Q: The target is a helix-turn-helix protein from Lactobacillales, with this sequence: MADIANLDTIKWLFNNKSGYKIAKDTGIAQSTISRFQTGETKLENMRFSHAIKLTNYAENIKKEHNL

The starting antibody Fv is: VH: EVQLVESGGGLVQPGGSLRLSCAASGFSFGDHTMNWVRQAPGKGLEWVGEIRSFLYGGTTHYAESVKGRFTISRDDSKNSLYLQMNSLKTEDTAVYYCARDTYELLPNGRIIQYLDPWGQGTTVTVSS VL: DIVMTQTPLSLSVTPGQPASISCKSSQSLQYGDNNNLLNWVLQKPGQSPQRLIYEASNRFSGVPDRFSGSGSGTDFTLKISRVEAEDVGVYYCMQGSDNITFGQGTKLEIK

A: All structures and outcomes here are computational predictions, not laboratory measurements.

Q: Each chain is numbered sequentially, with H: and L: marking the heavy and light chains and no prefix for the target. How does a design with H:Y56D in CDR-H2, H:I111L in CDR-H3 and L:S97G in CDR-L3 fare?

A: The starting antibody has no reliable placement on the target, so the old residues' contacts are unknown. The design underperforms in silico. It cannot be placed either, leaving no structural explanation, and the start remains the parent, the best design so far.

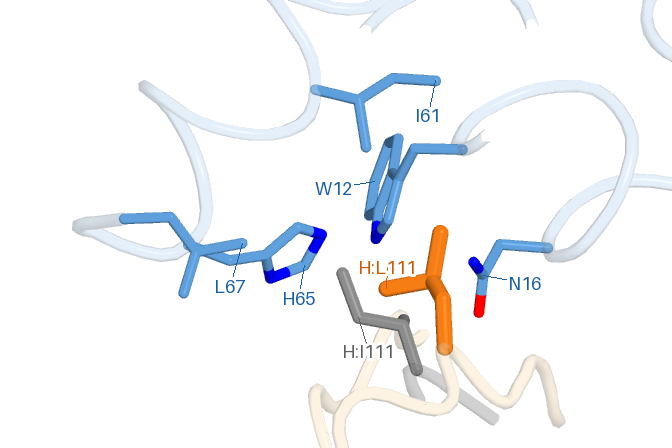
H:I111L is shown near W12, N16 and H65, with the old side chain gray, the new one orange and target residues blue. Here and below, any dashes link polar atoms that lie close in one sampled model; only those that persist from model to model count as bonds in the text.

Q: What about H:Y103M in CDR-H3 with L:S97M, again with no known contacts for the old residues?

A: Predicted binding is greatly improved, and this becomes the parent. The antibody now has a defined position: H:M103 rests against H65 and makes a backbone hydrogen bond to it, while L:M97 lies against S18 and Y20 with a backbone hydrogen bond to S18. Flexible, nonpolar methionine may fit where tyrosine is too bulky or serine too small, though neither swap can be credited alone.

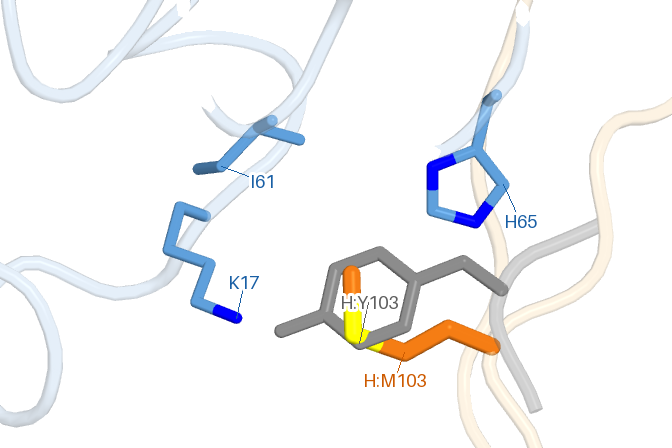
H:Y103M is shown with the target's K17, I61 and H65.

Q: In that parent, H:L105 in CDR-H3 contacts H65 and L67, and L:N99 in CDR-L3 hydrogen-bonds to K24. What do H:L105H and L:N99Q do?

A: They are predicted to be very harmful, and the parent stays. No dependable binding mode remains. Histidine may be too polar beside L67, or the longer glutamine may misplace the amide that meets K24.

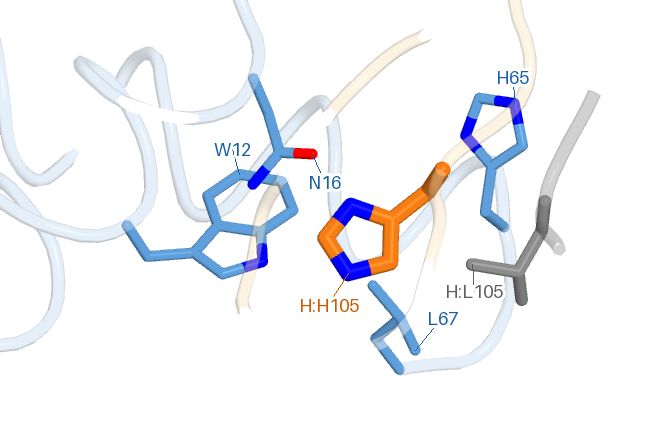
H:L105H is overlaid on the parent's pose beside the target's W12, H65 and L67.

Q: How about H:I111V with L:D33E in CDR-L1?

A: H:I111 sits against W12 and H65 with a backbone hydrogen bond to N16, and L:D33 has both packing and a backbone bond with N15. The pair is computed to be unfavorable and is dropped. The backbone bonds survive, but valine trades H65 for contact with N16, and glutamate no longer nestles against N15. Looser packing is a plausible cause.

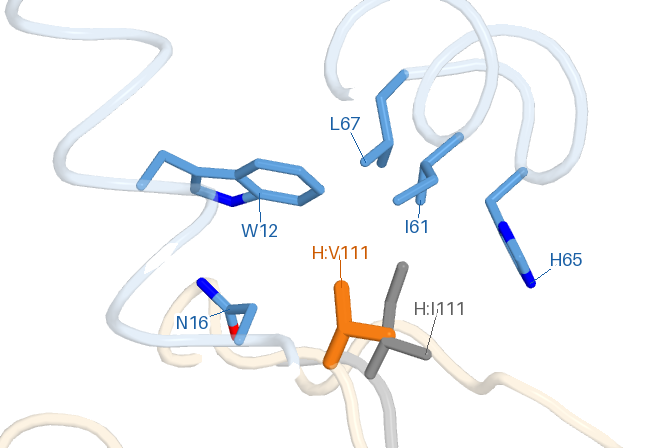
H:I111V appears among the target's W12, N16 and H65.

Q: H:Q113 in CDR-H3 just brushes K21, while L:Y31 in CDR-L1 lies along N15, N16, K17 and S18. What happens with H:Q113H and L:Y31D?

A: Predicted binding is sharply reduced, so neither is kept. The antibody's position becomes uncertain. A small, charged aspartate probably cannot cover that stretch as an aromatic ring does, although the histidine may also contribute.

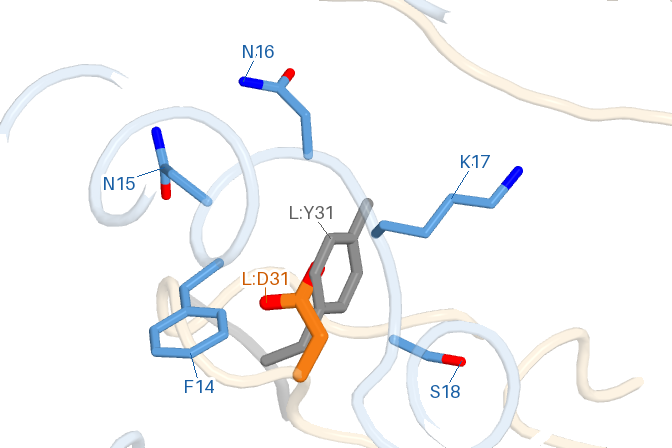
L:Y31D is superimposed on the parent's pose along target residues F14 to S18.

Q: And L:D33Q with L:M97F?

A: The aspartate contacts N15, and the methionine S18 and Y20. This design badly underperforms the parent in silico and has no trustworthy placement. A rigid ring may not fit the space that methionine bends into, and glutamine, like glutamate, may be too long beside N15.

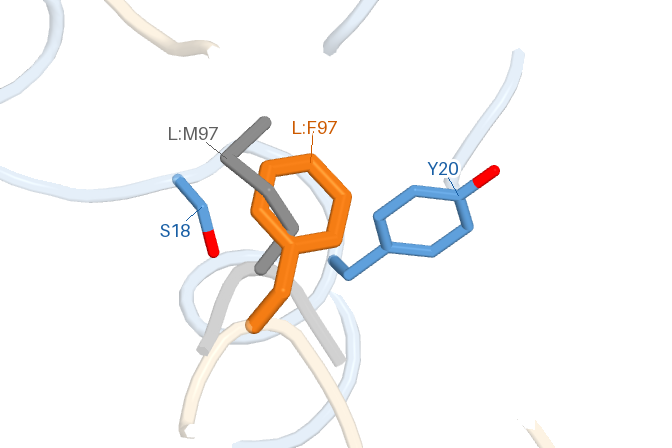
L:M97F is drawn next to the target's S18 and Y20.

Q: What comes of H:L105F and H:R110Y in CDR-H3, together with L:Y31P?

A: H:L105 meets H65 and L67, H:R110 grazes N15 and N16, and L:Y31 covers N15 to S18. The combination is computed to be strongly unfavorable and is discarded. No clear complex emerges. Proline removes the aromatic surface and may distort CDR-L1, while the new rings could crowd CDR-H3.

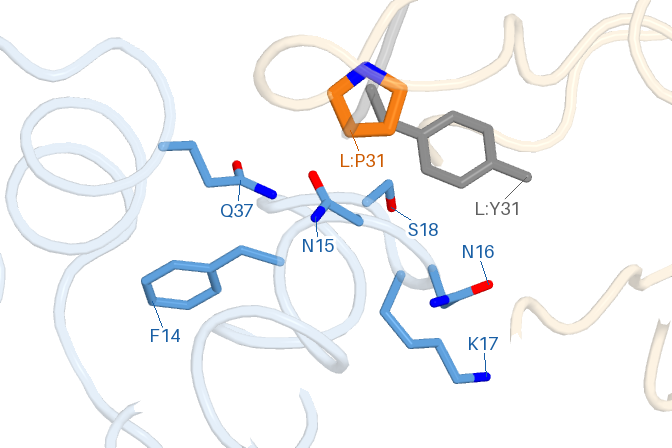
L:Y31P is shown with target residues F14 to S18 and Q37.

Q: Suppose the swaps are H:R52E in CDR-H2, H:G109R in CDR-H3 and L:D98Y in CDR-L3?

A: H:R52 forms a salt bridge with D25, though it lies near the similarly charged K21. H:G109 lightly touches W12 and N16, and L:D98 contacts Y20 and forms a salt bridge with K24. The swaps are predicted to be very harmful, and the parent stands. The binding mode is unresolved, but removing the charges behind these salt bridges is a likely cost.

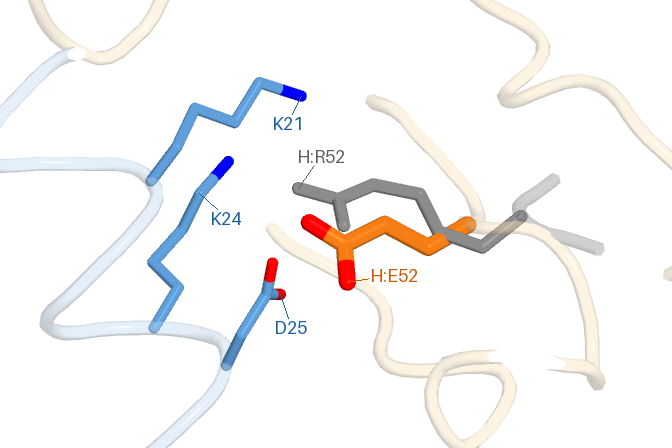
H:R52E appears with the target's K21, K24 and D25.

Q: What about H:G109V and L:Y31F, replacing the glycine near W12 and N16 and the tyrosine along N15 to S18?

A: Predicted binding is essentially unchanged, so the parent is retained. Valine skims W12, N16 and L67, phenylalanine covers the same stretch as tyrosine, and H:R110 gains a hydrogen bond to the N15 backbone. This suggests that the tyrosine's hydroxyl is dispensable.

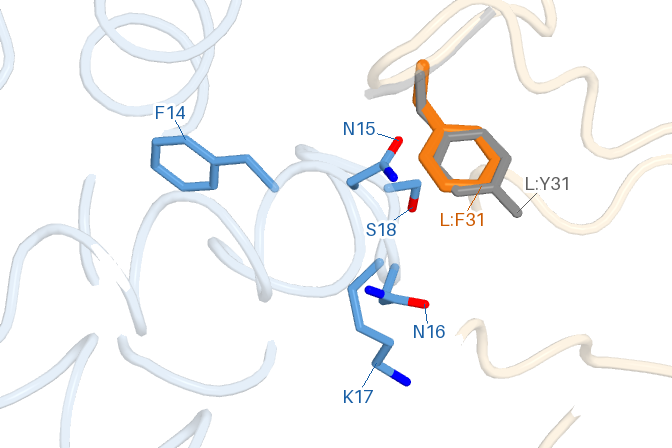
L:Y31F is drawn alongside target residues F14 to S18.

Q: How do H:R110Q and L:D98E fare?

A: The arginine has only glancing contact with N15 and N16, whereas the aspartate engages Y20 and K24. Predicted binding is greatly reduced, and both swaps are dropped. There is no reliable structure to inspect. Glutamate keeps the charge, so either its extra length fits poorly or the arginine matters more than its contacts suggest.

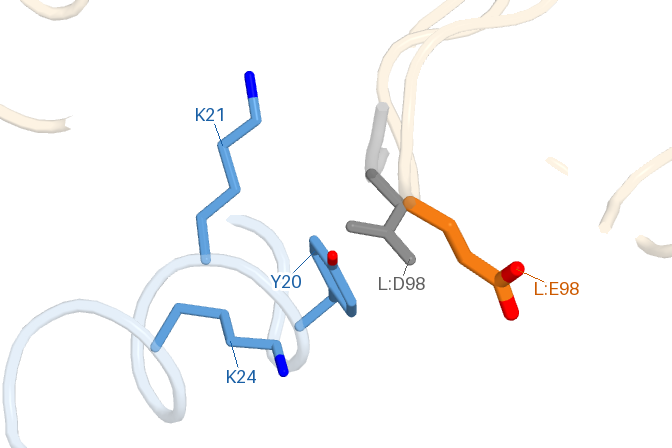
L:D98E is shown beside the target's Y20, K21 and K24.

Q: What happens with H:L105P, at the leucine against H65 and L67, and L:D33N, at the aspartate against N15?

A: The pair is predicted to be helpful and gives a new parent. Proline only brushes H65, while asparagine keeps the packing and backbone bond with N15. Elsewhere, H:R110 hydrogen-bonds to the N15 backbone and H:I111 reaches L67, although H:D31 now lies near the like-charged E64. Proline may steady CDR-H3 in a useful shape, or a neutral residue of aspartate's size may suit N15 better.

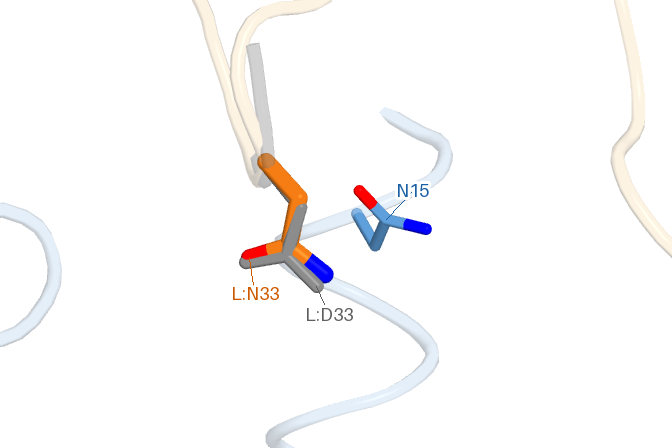
L:D33N is pictured with the target's N15.

Q: From this parent, what do H:R52L and L:Y31L do?

A: H:R52 pairs with D25, now with the positive K17 nearby, and L:Y31 still spans N15 to S18. The design underperforms in silico and is set aside. H:L52 touches D25 without a salt bridge, L:L31 reaches only N16 and K17, L:N33 loses its hold on N15, and H:I111 leaves H65. H:E50 gains a salt bridge with K21 but also approaches the negative D25, so it probably compensates too little.

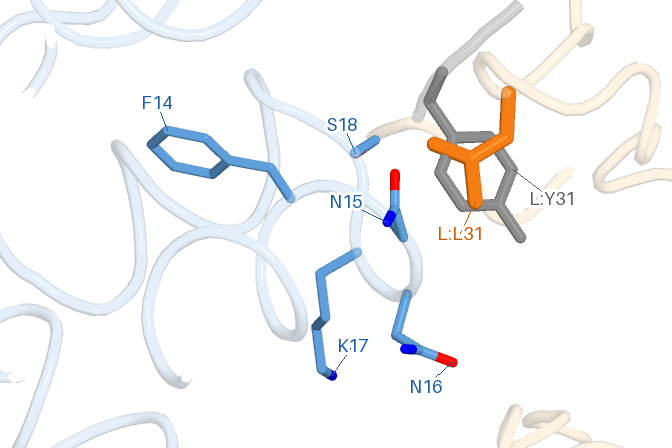
L:Y31L appears beside target residues F14 to S18.

Q: And H:D31Y in CDR-H1 with H:G109S?

A: The aspartate sits near E64, and the glycine grazes W12. These swaps are predicted to be harmless but bring no clear gain, so the parent stays. Tyrosine removes the like-charge pairing yet scarcely meets E64, and serine makes a backbone hydrogen bond to W12. The contacts do not explain why this yields no benefit.

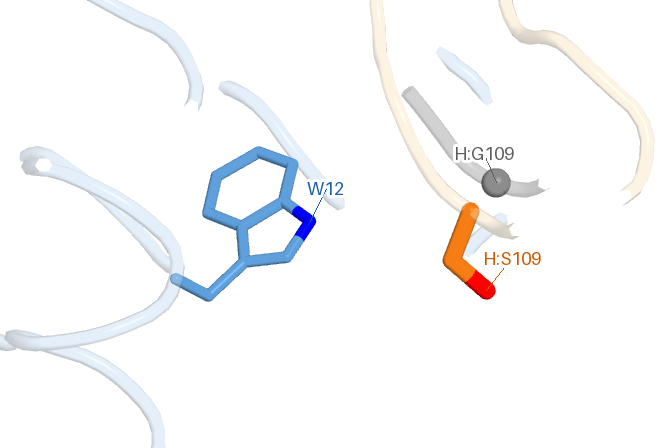
H:G109S is shown next to the target's W12.

Q: What about H:D31S, H:Y56L and L:Y31F together?

A: H:D31 is close to E64, while H:Y56 lies against Y57, I61 and E64 and hydrogen-bonds to that glutamate. L:Y31 covers N15 to S18. The design outperforms the parent in silico and replaces it.

H:S31 now rests against E64, H:S53 hydrogen-bonds to it, and H:L56 contacts Y57, N60 and I61. L:F31 preserves the ring's contacts. H:P105 reaches L67 and H:R52 is no longer near K17, though H:I111 loses H65. Since L:Y31F also appears in a neutral design, the heavy-chain swaps are the likelier source of the gain, perhaps through less repulsion and a better fit against this helix.

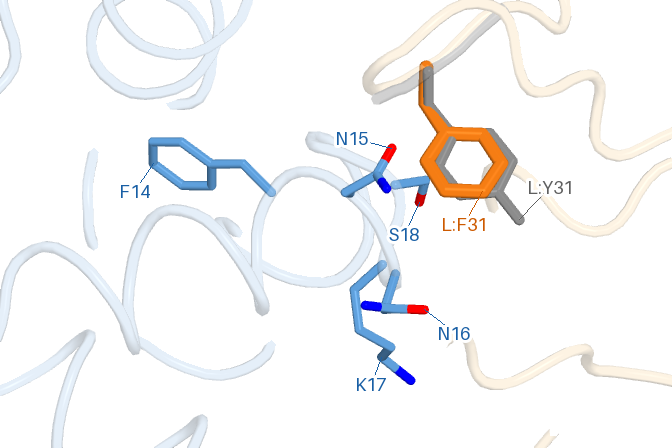
L:Y31F is pictured with the target's N15, N16, K17 and S18.

Q: How does that parent respond to H:M103H, H:I111N and, in CDR-L3, L:G96S?

A: H:M103 contacts I61 and H65, H:I111 lies against W12 and L67 with its backbone bond to N16, and L:G96 skims S18 and K21. The set is computed to be highly unfavorable and is not kept. The antibody has no convincing placement, plausibly because polar side chains replace those covering a largely hydrophobic patch.

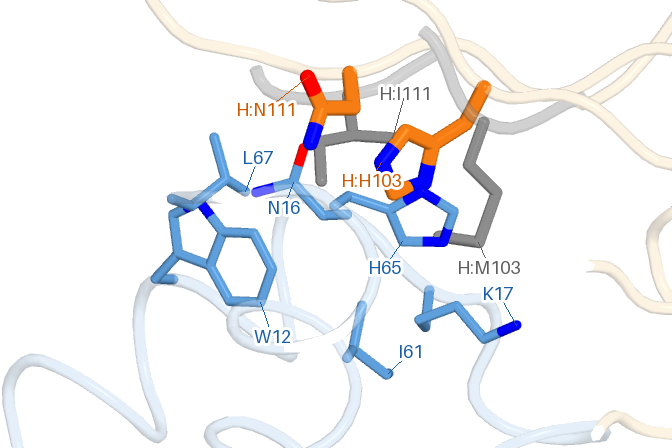
H:I111N and H:M103H are overlaid on the parent's pose near the target's W12, I61, H65 and L67.

Q: What if H:I111V, at the contact with W12 and L67, is paired with L:M97A, at the contact with S18 and Y20?

A: Predicted binding is greatly reduced, and the parent remains. Valine keeps the isoleucine's contacts, but alanine retains only the backbone bond to S18. L:L37 gains contact with S18, while H:G109 loses its backbone bond to W12 and L:N33 its packing against N15. Losing methionine's bulk looks costly, although valine also features in an earlier unfavorable design and may share the blame.

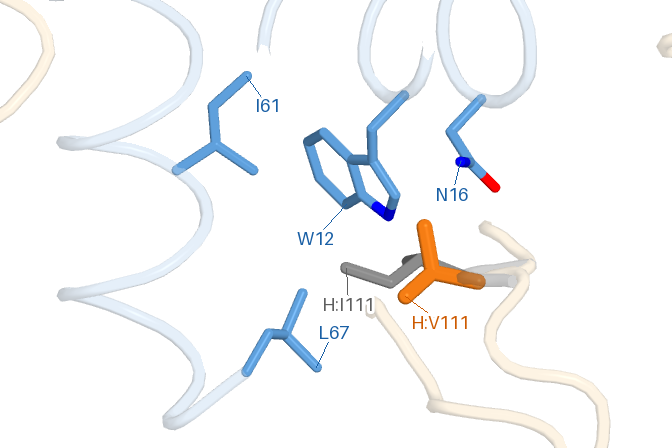
H:I111V is drawn with the target's W12, N16, I61 and L67.

Q: How about H:S31M, H:G109V and H:I111M?

A: The serine contacts E64, the glycine has a backbone bond to W12, and the isoleucine engages W12, N16 and L67. The design falls well short, heavily underperforming the parent in silico. H:M31 only grazes K63 and E64, H:V109 keeps the backbone bond, and H:M111 adds packing with N16 and H65. H:L55 and H:M103 gain backbone bonds, but H:L55 loses packing with N60, and H:L56 with N60 and I61. The larger residues may shift CDR-H2 off the helix, though the contacts only partly explain so large a drop.

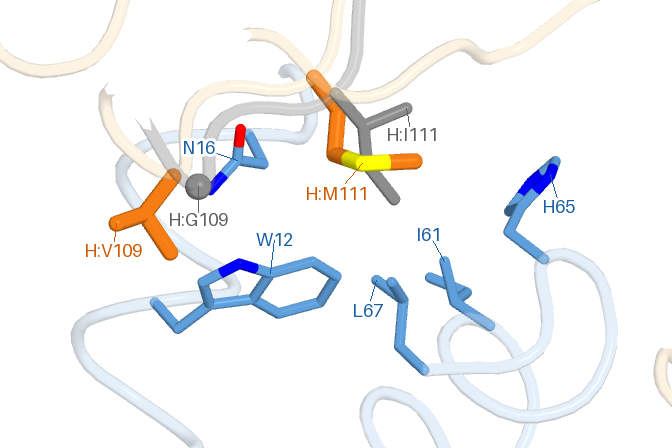
H:I111M and H:G109V appear among the target's W12, N16, H65 and L67.

Q: What do H:L56K and, in CDR-L1, L:N35Y do?

A: H:L56 lies against Y57, N60 and I61, and L:N35 hydrogen-bonds to both the side chain and backbone of N15. The swaps are predicted to be very harmful and are dropped. No well-defined complex remains. Lysine probably suits the nonpolar surface poorly, and tyrosine is unlikely to reproduce the compact amide's hydrogen bonds.

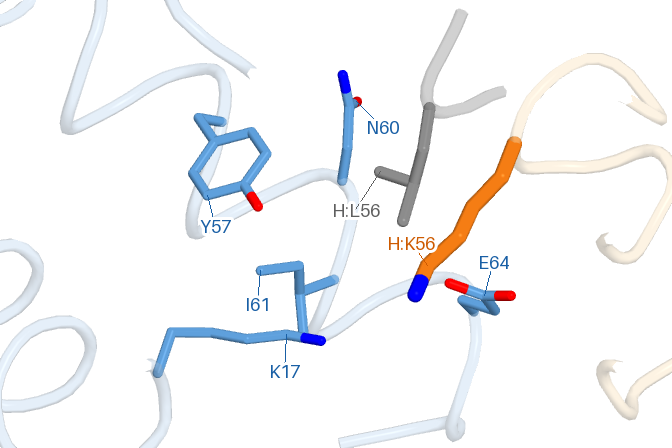
H:L56K is shown with the target's Y57, N60, I61 and E64.

Q: Which design is best overall?

A: The one carrying H:D31S, H:Y56L, H:Y103M, H:L105P, L:Y31F, L:D33N and L:S97M. Its predicted binding is greatly improved over the start, and its interface is modelled with confidence. Its sequence is: VH: EVQLVESGGGLVQPGGSLRLSCAASGFSFGSHTMNWVRQAPGKGLEWVGEIRSFLLGGTTHYAESVKGRFTISRDDSKNSLYLQMNSLKTEDTAVYYCARDTMEPLPNGRIIQYLDPWGQGTTVTVSS VL: DIVMTQTPLSLSVTPGQPASISCKSSQSLQFGNNNNLLNWVLQKPGQSPQRLIYEASNRFSGVPDRFSGSGSGTDFTLKISRVEAEDVGVYYCMQGMDNITFGQGTKLEIK

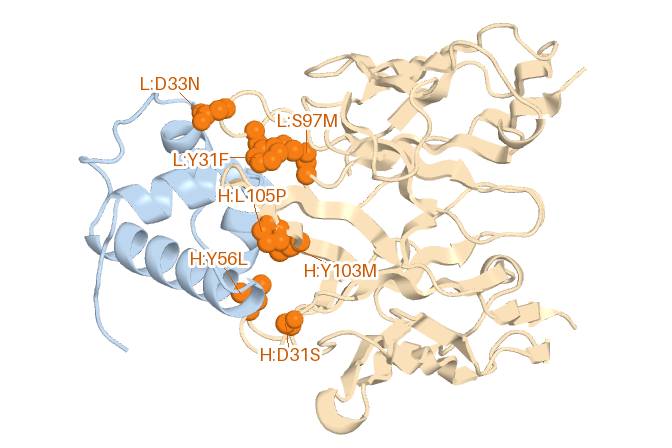
The whole final complex is shown with the target pale blue, the binder pale orange and side chains that differ from the start as orange spheres.

Q: What does this target want from a binder?

A: The swaps come in groups, so single-position preferences are inferences. The predictions favor nonpolar side chains against W12, Y57, I61, H65 and L67, supplied by H:L56, H:M103, H:P105 and H:I111. Along N15 to Y20, they favor an aromatic ring at L:31, compact amides at L:33 and L:35, and methionine at L:97. They also favor keeping H:R52 opposite D25, L:D98 and L:N99 opposite K24, and H:R110 by the N15 backbone, with small, neutral H:S31 and H:S53 beside E64.

They argue against putting polar or charged groups on the hydrophobic patch, removing the ring at L:31, making L:97 tiny or aromatic, and giving up the salt bridges. Even conservative swaps deserve caution: every design that lengthens L:33, L:98 or L:99, or replaces H:I111, is computed to be unfavorable.